Designing a minibinder against a Panagrolaimus davidi tetratricopeptide repeat protein

A phenylalanine stands out from a helix on this target, a tetratricopeptide repeat protein from Panagrolaimus davidi, with nonpolar surface beside it and charged side chains around the rim. The binder, a helical protein of 63 residues, lays its first and third helices across this site. Every structure and outcome here reflects a prediction of the interface, and none comes from an experiment.

Target sequence, possibly one domain of the protein: MSAPNRNAQALAAANHALQLHPTSLRFLYWKAIALCLQEDDSGCIEALDAFLAIAPNDHNKVPSCHYRKAMHYGSRTNDALFVQAFEAAVESEQYQLPCFLPYQFPDKEFIRTCYNIAKRKLESADSFN

Starting binder: MSKRYERNAKFFDEQVEDFKDSKNPKLRELAKEFKSLSPEEKARRVKEIAKIMNEILEEEEKQ

The predicted pose of the binder on its target:
């Protein structure tokens, strides 16, 4: 008994739910996660942006969405977009209760270290003087 | 070993490639060391190695 891809089934369910509730932040988020797990390059970013376009600044998944964008761009060596997304993630955390900050994204300190490395690469490439 | 840690190692593997031909011998050696690790060792050591690389870059910028 070979079952279909569970991520594909989850995505189909989220899309169906969104047909019924097009602005549901919960289903928009679940769709974005499903696409990120399938490593769908264009769909992942579009879904994260759809969530971010509607979510209030203090929504507890906003930083997670920005960190996921950063991971997407950084894994594809787009240092400029990685840096932008990481900075947006950190900026979005100012609207979160401090007790939730450790749970916004796993391994944030590693990602921050990668951000520092990428930022220095960009400064080196941009430095003419 | 969680799939998340394997993803971190793959993520950093791409970043390390930029330093393979760095003029800084410490960066070149660190990049070569990381690339030589097994996938499991990469996952285990990626956070430490990224921190060391960042420290080397920080020292470079202060020069």
């Amino acid at each position: 008994m070979s079952a279909p891809n569970r991520n594909a089934q989850a995505l189909a369910a989220a899309n169906h739910a969104l047909q019924l509730h097009p602005t549901s932040l919960r289903f928009l988020y679940w769709k974005a996660i499903a696409l990120c797990l399938q490593e769908d390059d264009s769909g992942c970013i579009e879904a994260l942006d759809a969530f971010l376009a509607i979510a209030p600044n203090d929504h507890n998944k906003v930083p997670s969405c920005h960190y996921r964008k950063a991971m997407h761009y950084g894994s594809r060596t787009n240092d400029a977009l990685f840096v932008q997304a990481f900075e947006a993630a950190v900026e979005s955390e100012q609207y979160q209760l401090p007790c939730f900050l450790p749970y916004q994204f796993p391994d944030k300190e590693f990602i921050r270290t990668c951000y520092n490395i990428a930022k220095r690469k960009l400064e080196s490439a941009d430095s003419f003087n | 070993m969680s799939k998340r840690y394997e993803r971190n190692a793959k993520f950093f593997d791409e970043q390390v490639e930029d330093f393979k031909d760095s003029k800084n011998p410490k960066l070149r050696e660190l990049a070569k060391e990381f690339k030589s690790l097994s996938p499991e060792e990469k996952a285990r050591r990626v956070k430490e190695i990224a921190k060391i690389m960042n420290e080397i870059l920080e020292e470079e910028e202060k020069q």

The target's phenylalanine is F110. At the start, binder residues N8, F11, F12, V46, K47 and A50 surround it, while F19, M53, N54 and L57 lie against the target's I117. Residues numbered above 63 always belong to the target, and lower numbers belong to the binder unless stated otherwise. Each trial is compared with the parent sequence, the best design up to that point.

Trial 1 makes R4K, M53Y and E58S, and the modelled interface deteriorates sharply. No reliable pose emerges. In the parent, R4 and E58 form salt bridges with the target's D107 and R120, and M53 rests on I117. Serine cannot keep a salt bridge, but the three effects cannot be separated.

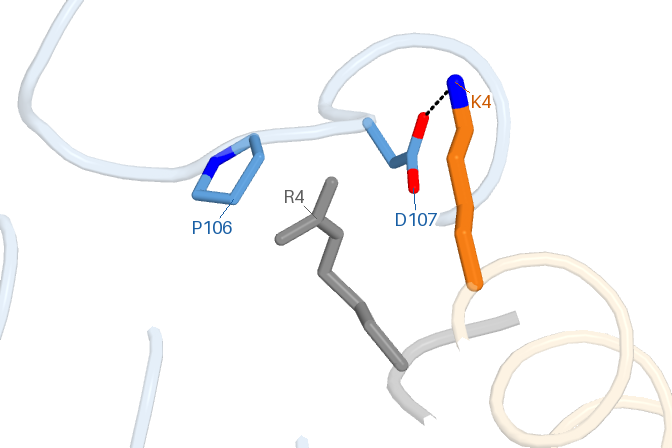
R4K beside target P106 and D107, with the old side chain in gray, the new one in orange and target residues in blue. In every panel, a dashed line is a polar contact in that particular model; some don't hold up in repeat predictions, and the text doesn't count them.

Trial 2, with F11H, E14P and A50S, ranks far lower. The binder cannot be placed with confidence. F11 had filled a patch formed by the target's M71, G74, S75, F82, F110 and C114, with E14 on T77 and A50 on F110. Two nonpolar contacts turn polar and a proline enters a helix, any of which could be costly.

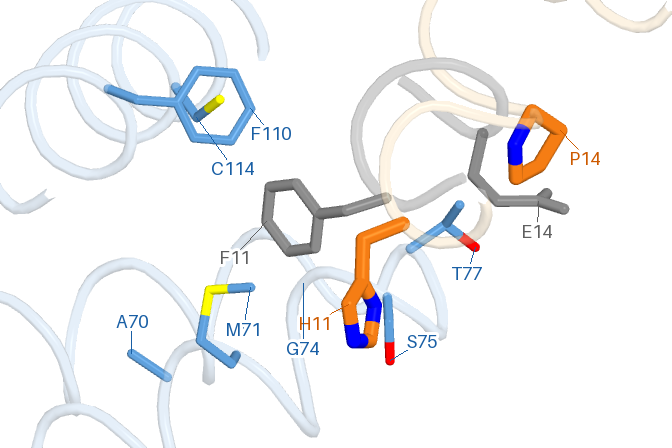
F11H and E14P, laid onto the parent's pose, near target M71, G74, S75, T77 and F110.

Trial 3 combines F19S, V46I and L57W and is expected to reduce affinity greatly. The pose becomes uncertain. Serine gives up the ring that covered the target's I117 and K121, while the other substitutions add bulk at F110 and at I117 and R120.

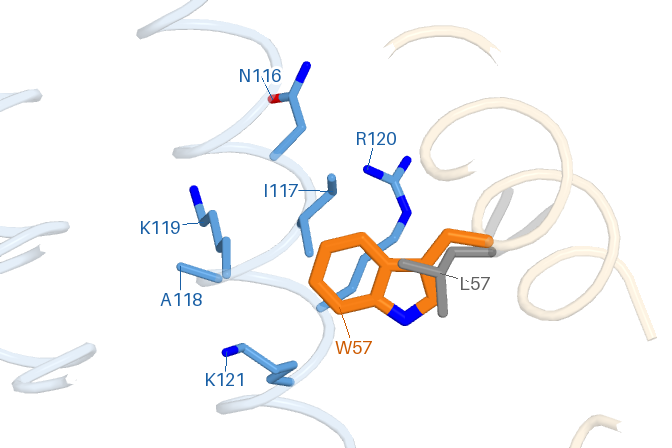
L57W, laid onto the parent's pose, among target N116, I117, R120 and K121.

In trial 4, Y5K, F19V and E58W rank far below the parent. V19 only grazes the target's I117 and no longer reaches K121, and W58 loses the salt bridge to R120 without finding a lasting partner. Position 5 stays out of contact. New interactions, including one between E60 and R120, apparently fail to compensate.

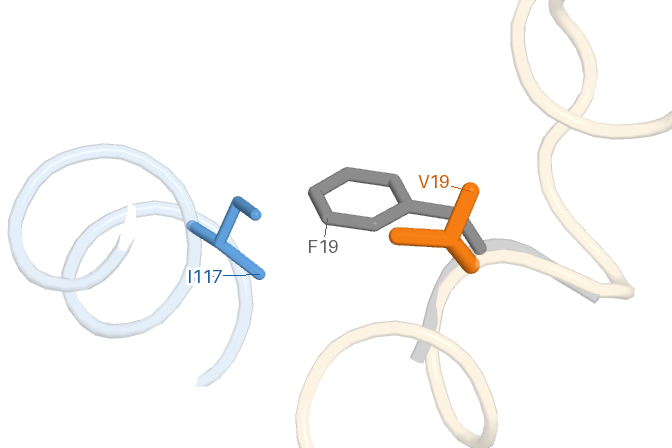
F19V beside target I117, with the old binder laid onto the new pose.

Trial 5 tests Q15K alone, and the modelled interface deteriorates. The glutamine lightly brushed several target residues, including F82, C114 and I117, and the lysine forms a salt bridge with D79. The contacts do not explain why this apparent gain fares worse.

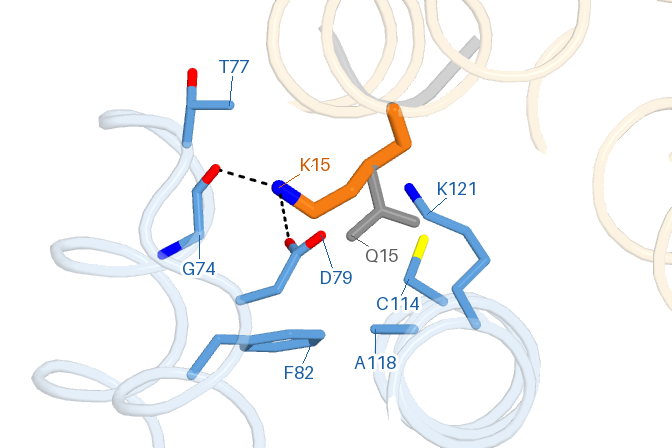
Q15K among target G74, D79, F82, C114 and K121.

Trial 6 brings R4S, F12P and E61L, with a steep fall in rank. There is no dependable pose to inspect. Serine cannot pair with the target's D107 as R4 did, and leucine replaces a glutamate lying against R120. Proline both removes a ring from F110 and probably disrupts the first helix.

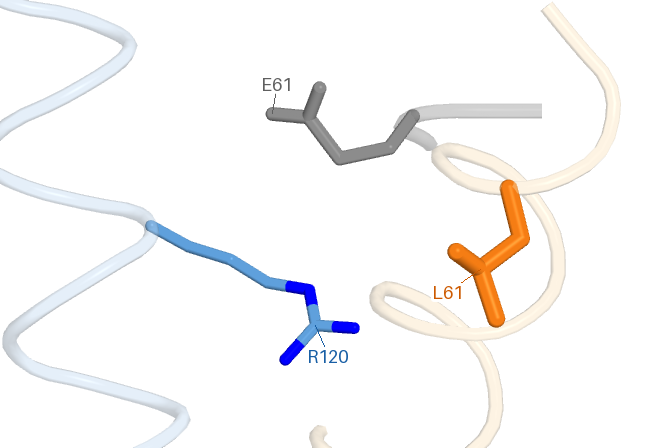
E61L, laid onto the parent's pose, next to target R120.

Trial 7, V46I, is expected to reduce affinity severely. The valine sat against the target's F110, and with just one more carbon the binder has no convincing placement. This suggests there is little spare room here, and this substitution could have been enough to sink trial 3.

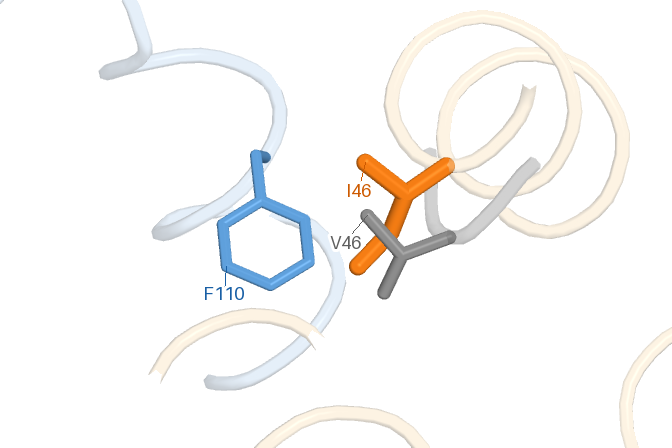
V46I next to target F110.

With F12R, Q15F and A50L in trial 8, the modelled interface deteriorates badly. The pose is again unresolved. F12 and A50 both bordered the target's F110, which would now meet a charge and a larger side chain, while position 15 brings a ring toward F82 and C114. Crowding is plausible but cannot be assigned to one position.

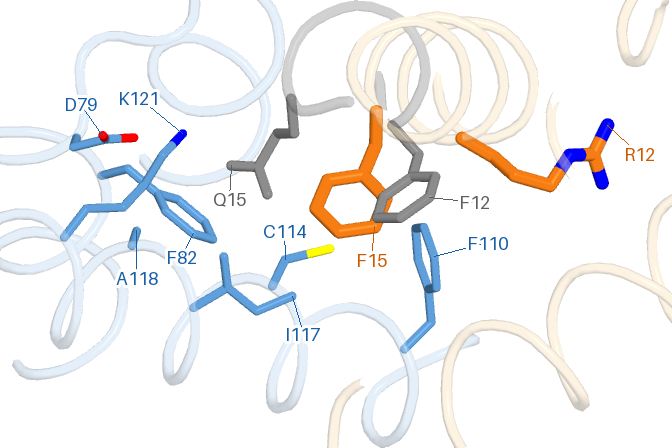
Q15F and F12R near target D79, F82, F110, C114 and I117.

Trial 9 makes F11M, Q15K and D18F, and the modelled interface improves. The pose shifts. M11 keeps the old ring's contacts with the target except F110. K15 pairs with D79 and now also lies along C114 and I117. D18 had a salt bridge to K121 but sat near the like charge of D79, whereas F18 rests on R120, K121 and S124, where the long basic side chains offer a ring some nonpolar surface.

Elsewhere, A50 gains the target's T113, N54 hydrogen bonds to N116 and E60 pairs with R120, while M53 leaves I117. Since Q15K alone ranked lower, the gain seems to need at least one of the other substitutions. All three are carried into the new parent sequence.

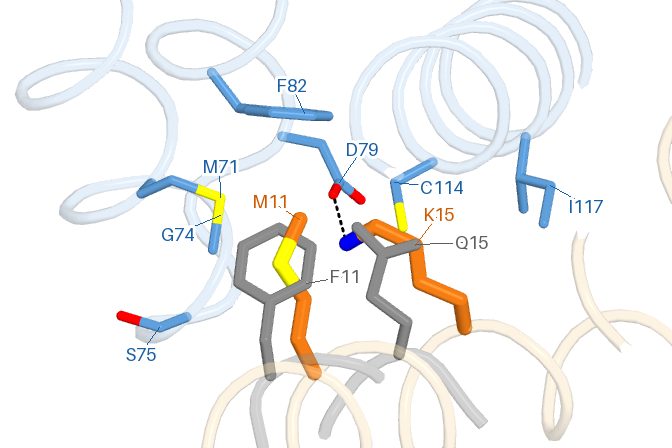
F11M and Q15K among target M71, G74, S75, D79, F82, C114 and I117.

Trial 10 adds R7E, N8Q and K47L and leaves the ranking essentially unchanged. Q8 preserves the asparagine's hydrogen bond to the target's D107 and its contact with F110. E7 settles on M71, which the arginine hardly reached, and L47 trades a salt bridge with D107 for contact with F110. Gains and losses may cancel, and the parent is kept.

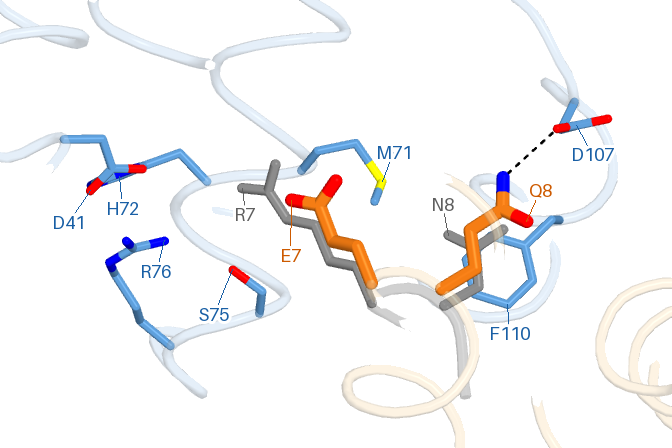
N8Q and R7E near target M71, S75, D107 and F110.

Trial 11, L57Y, ranks much lower. Leucine lay on the target's R120, and tyrosine extends to N116 and I117 as well, while F18 gains I117 and loses S124. The wider contact does not account for the drop, though the larger ring may disturb how the two helices sit.

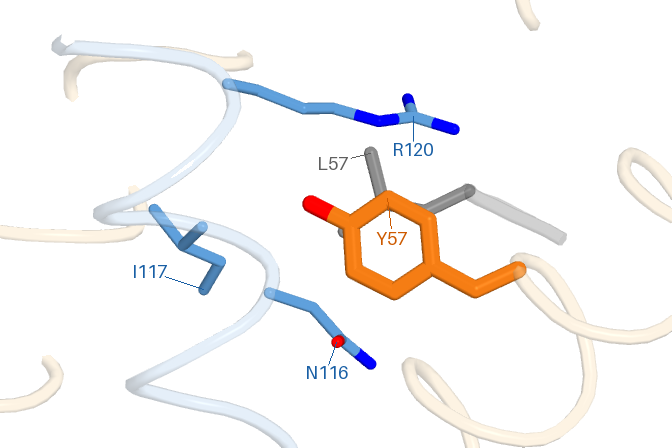
L57Y against target N116, I117 and R120.

In trial 12, E14K is expected to reduce affinity. In the shifted pose, the glutamate rests on the target's T77 and pairs with K121, despite lying near D79. Lysine exchanges these contacts for a hydrogen bond to the backbone of S75. The lost interactions seem to be worth more than relief from the neighboring negative charge.

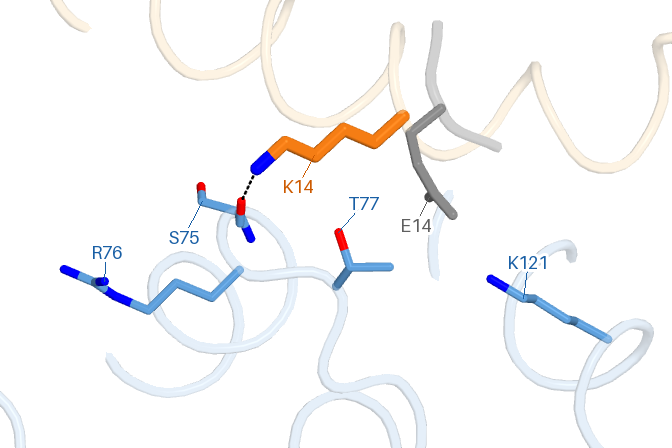
E14K near target S75, T77 and K121.

Trial 13 tries M11Y, and the modelled interface deteriorates markedly. Tyrosine keeps the target's G74, S75 and C114 but loses M71 and F82. Phenylalanine reached both in the starting design, so the trouble may be the added hydroxyl, or a poor fit for a rigid ring in the shifted pose.

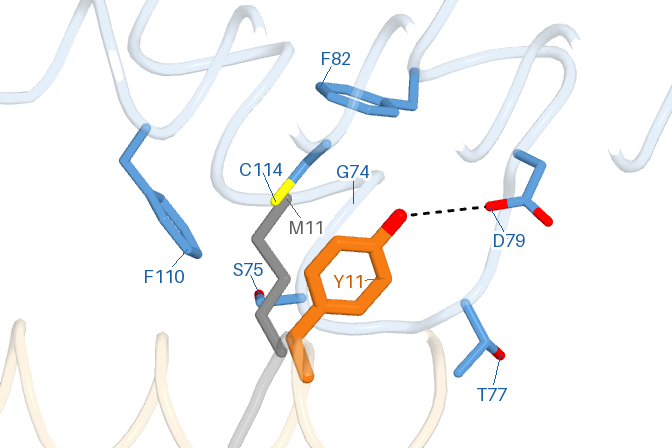
M11Y among target G74, S75, F82, F110 and C114.

N8R, F12Y and L27A together rank far lower in trial 14. No trustworthy pose remains. Arginine replaces the small amide that bonded to the target's D107, and tyrosine adds a hydroxyl near F110. L27, in the second helix, had no lasting target contact, so any effect there would probably act through the binder's fold.

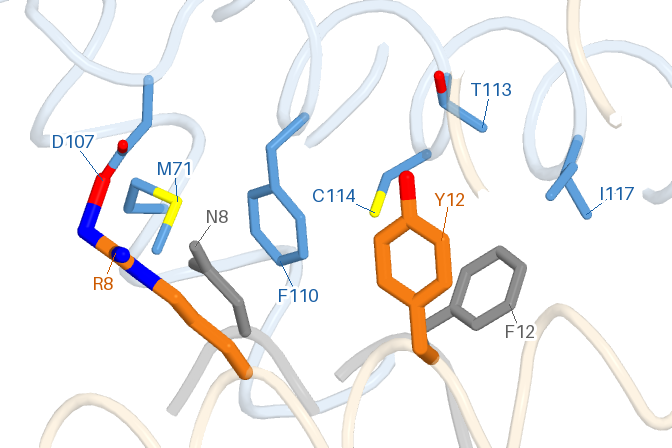
N8R and F12Y near target D107, F110, T113 and C114.

Trial 15, F12L, is expected to reduce affinity. The phenylalanine met the target's F110, but leucine holds no consistent contact, and F18 slips off R120 and S124. M53 regains I117. Nonpolar character alone seems insufficient at position 12, where the ring's reach and shape probably matter.

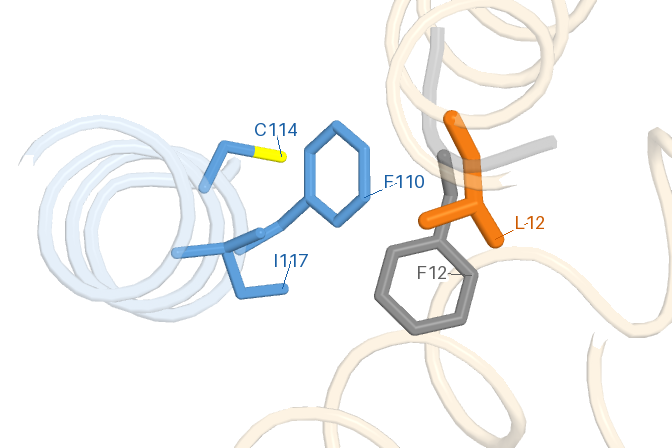
F12L near target F110, C114 and I117.

Trial 16 introduces K3E, K51H and E60Q, and ranks below the parent. H51 gains packing and a hydrogen bond with the target's E109, while position 3 remains clear of the target. Q60 loses the salt bridge to R120, a plausible cause that this combination does not isolate.

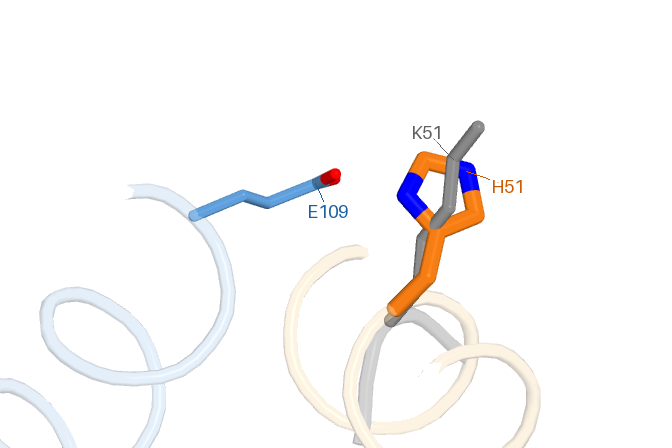
K51H beside target E109.

For trial 17, R7N, E14N and K51A, the modelled interface deteriorates greatly. N14 hydrogen bonds to the target's T77 but loses the salt bridge to K121, echoing trial 12. N7 and A51 give up only faint contacts, and K3 gains a salt bridge to the target's E39. These changes do not clearly explain so large a decline.

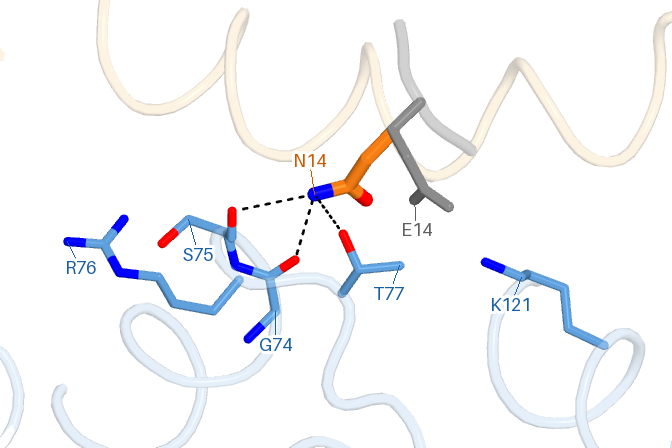
E14N near target S75, T77 and K121.

Trial 18 makes F19L, which is expected to enhance affinity. Leucine keeps the target's I117 and releases R120. F18 now reaches I117 too and M11 gains F110, although K47 loses its salt bridge to D107 and A50 leaves F110. Leucine may let the first helix settle more closely while still covering I117, which the shorter valine scarcely reached in trial 4. This becomes the parent sequence.

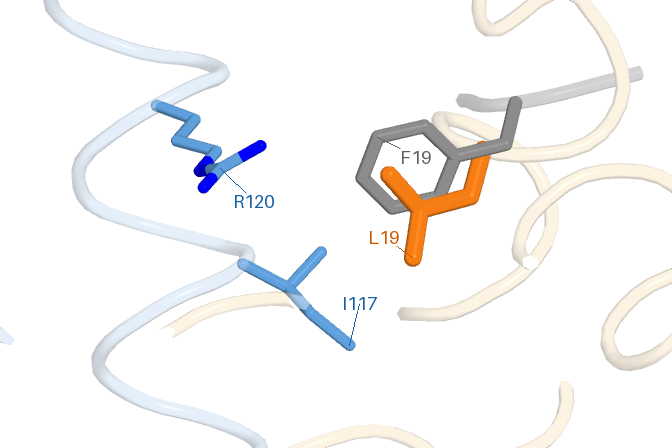
F19L beside target I117 and R120.

Trial 19, with E14P, A50G and E58L, ranks far lower. P14 stays on the target's T77 but cannot pair with K121. G50 loses alanine's packing and backbone hydrogen bond at T113, and L58 drops a salt bridge to R112. Proline and glycine also tend to destabilize helices, so several causes are possible.

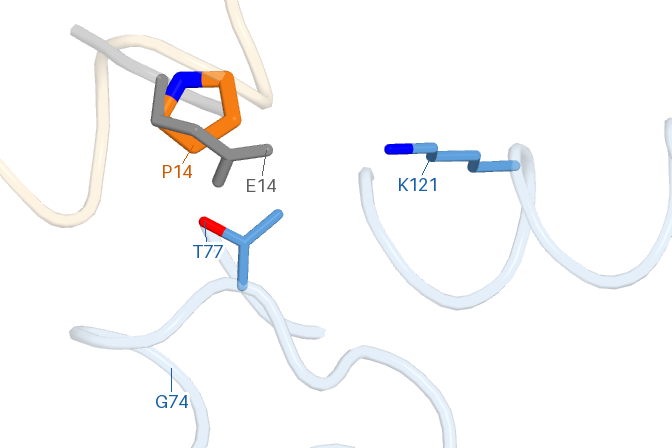
E14P near target G74, T77 and K121.

The best design overall comes from trial 18 and carries F11M, Q15K, D18F and F19L. It ranks far above the starting binder, and its interface is predicted with confidence.

Final binder: MSKRYERNAKMFDEKVEFLKDSKNPKLRELAKEFKSLSPEEKARRVKEIAKIMNEILEEEEKQ

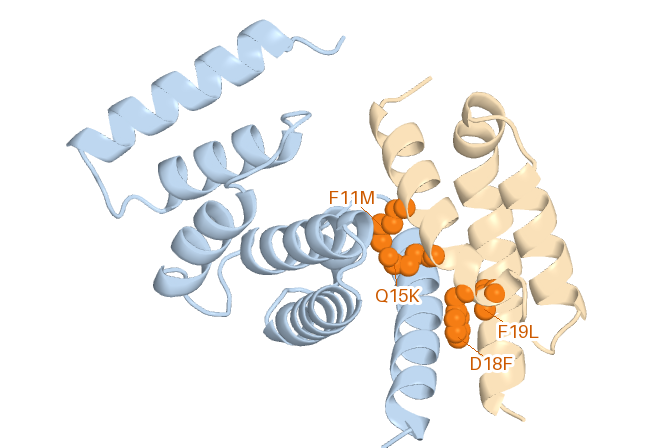
The final complex, with the target in pale blue, the binder in pale orange and side chains that differ from the start as orange spheres.

The predictions favor a close nonpolar fit around the target's F110, with phenylalanine at binder position 12 and valine at 46. An amide at 8 bonds to D107, and methionine at 11 covers M71, F82, F110 and C114. Toward I117 and R120, they favor leucine at 19 and 57. Lysine at 15 and phenylalanine at 18 are supported only as a set with M11, and the small alanine at 50 lies against T113.

At the rim, the favored design meets the target's charges with opposite ones: R4 with D107, K15 with D79, E14 with K121, E58 with R112, and E60 and E61 with R120. Among the acidic positions, only 14 is tested alone. The predictions argue against isoleucine at 46, tyrosine at 11 or 57, leucine at 12 and lysine at 14. Proline or glycine in the contact helices appears only in combinations, all of which rank far lower.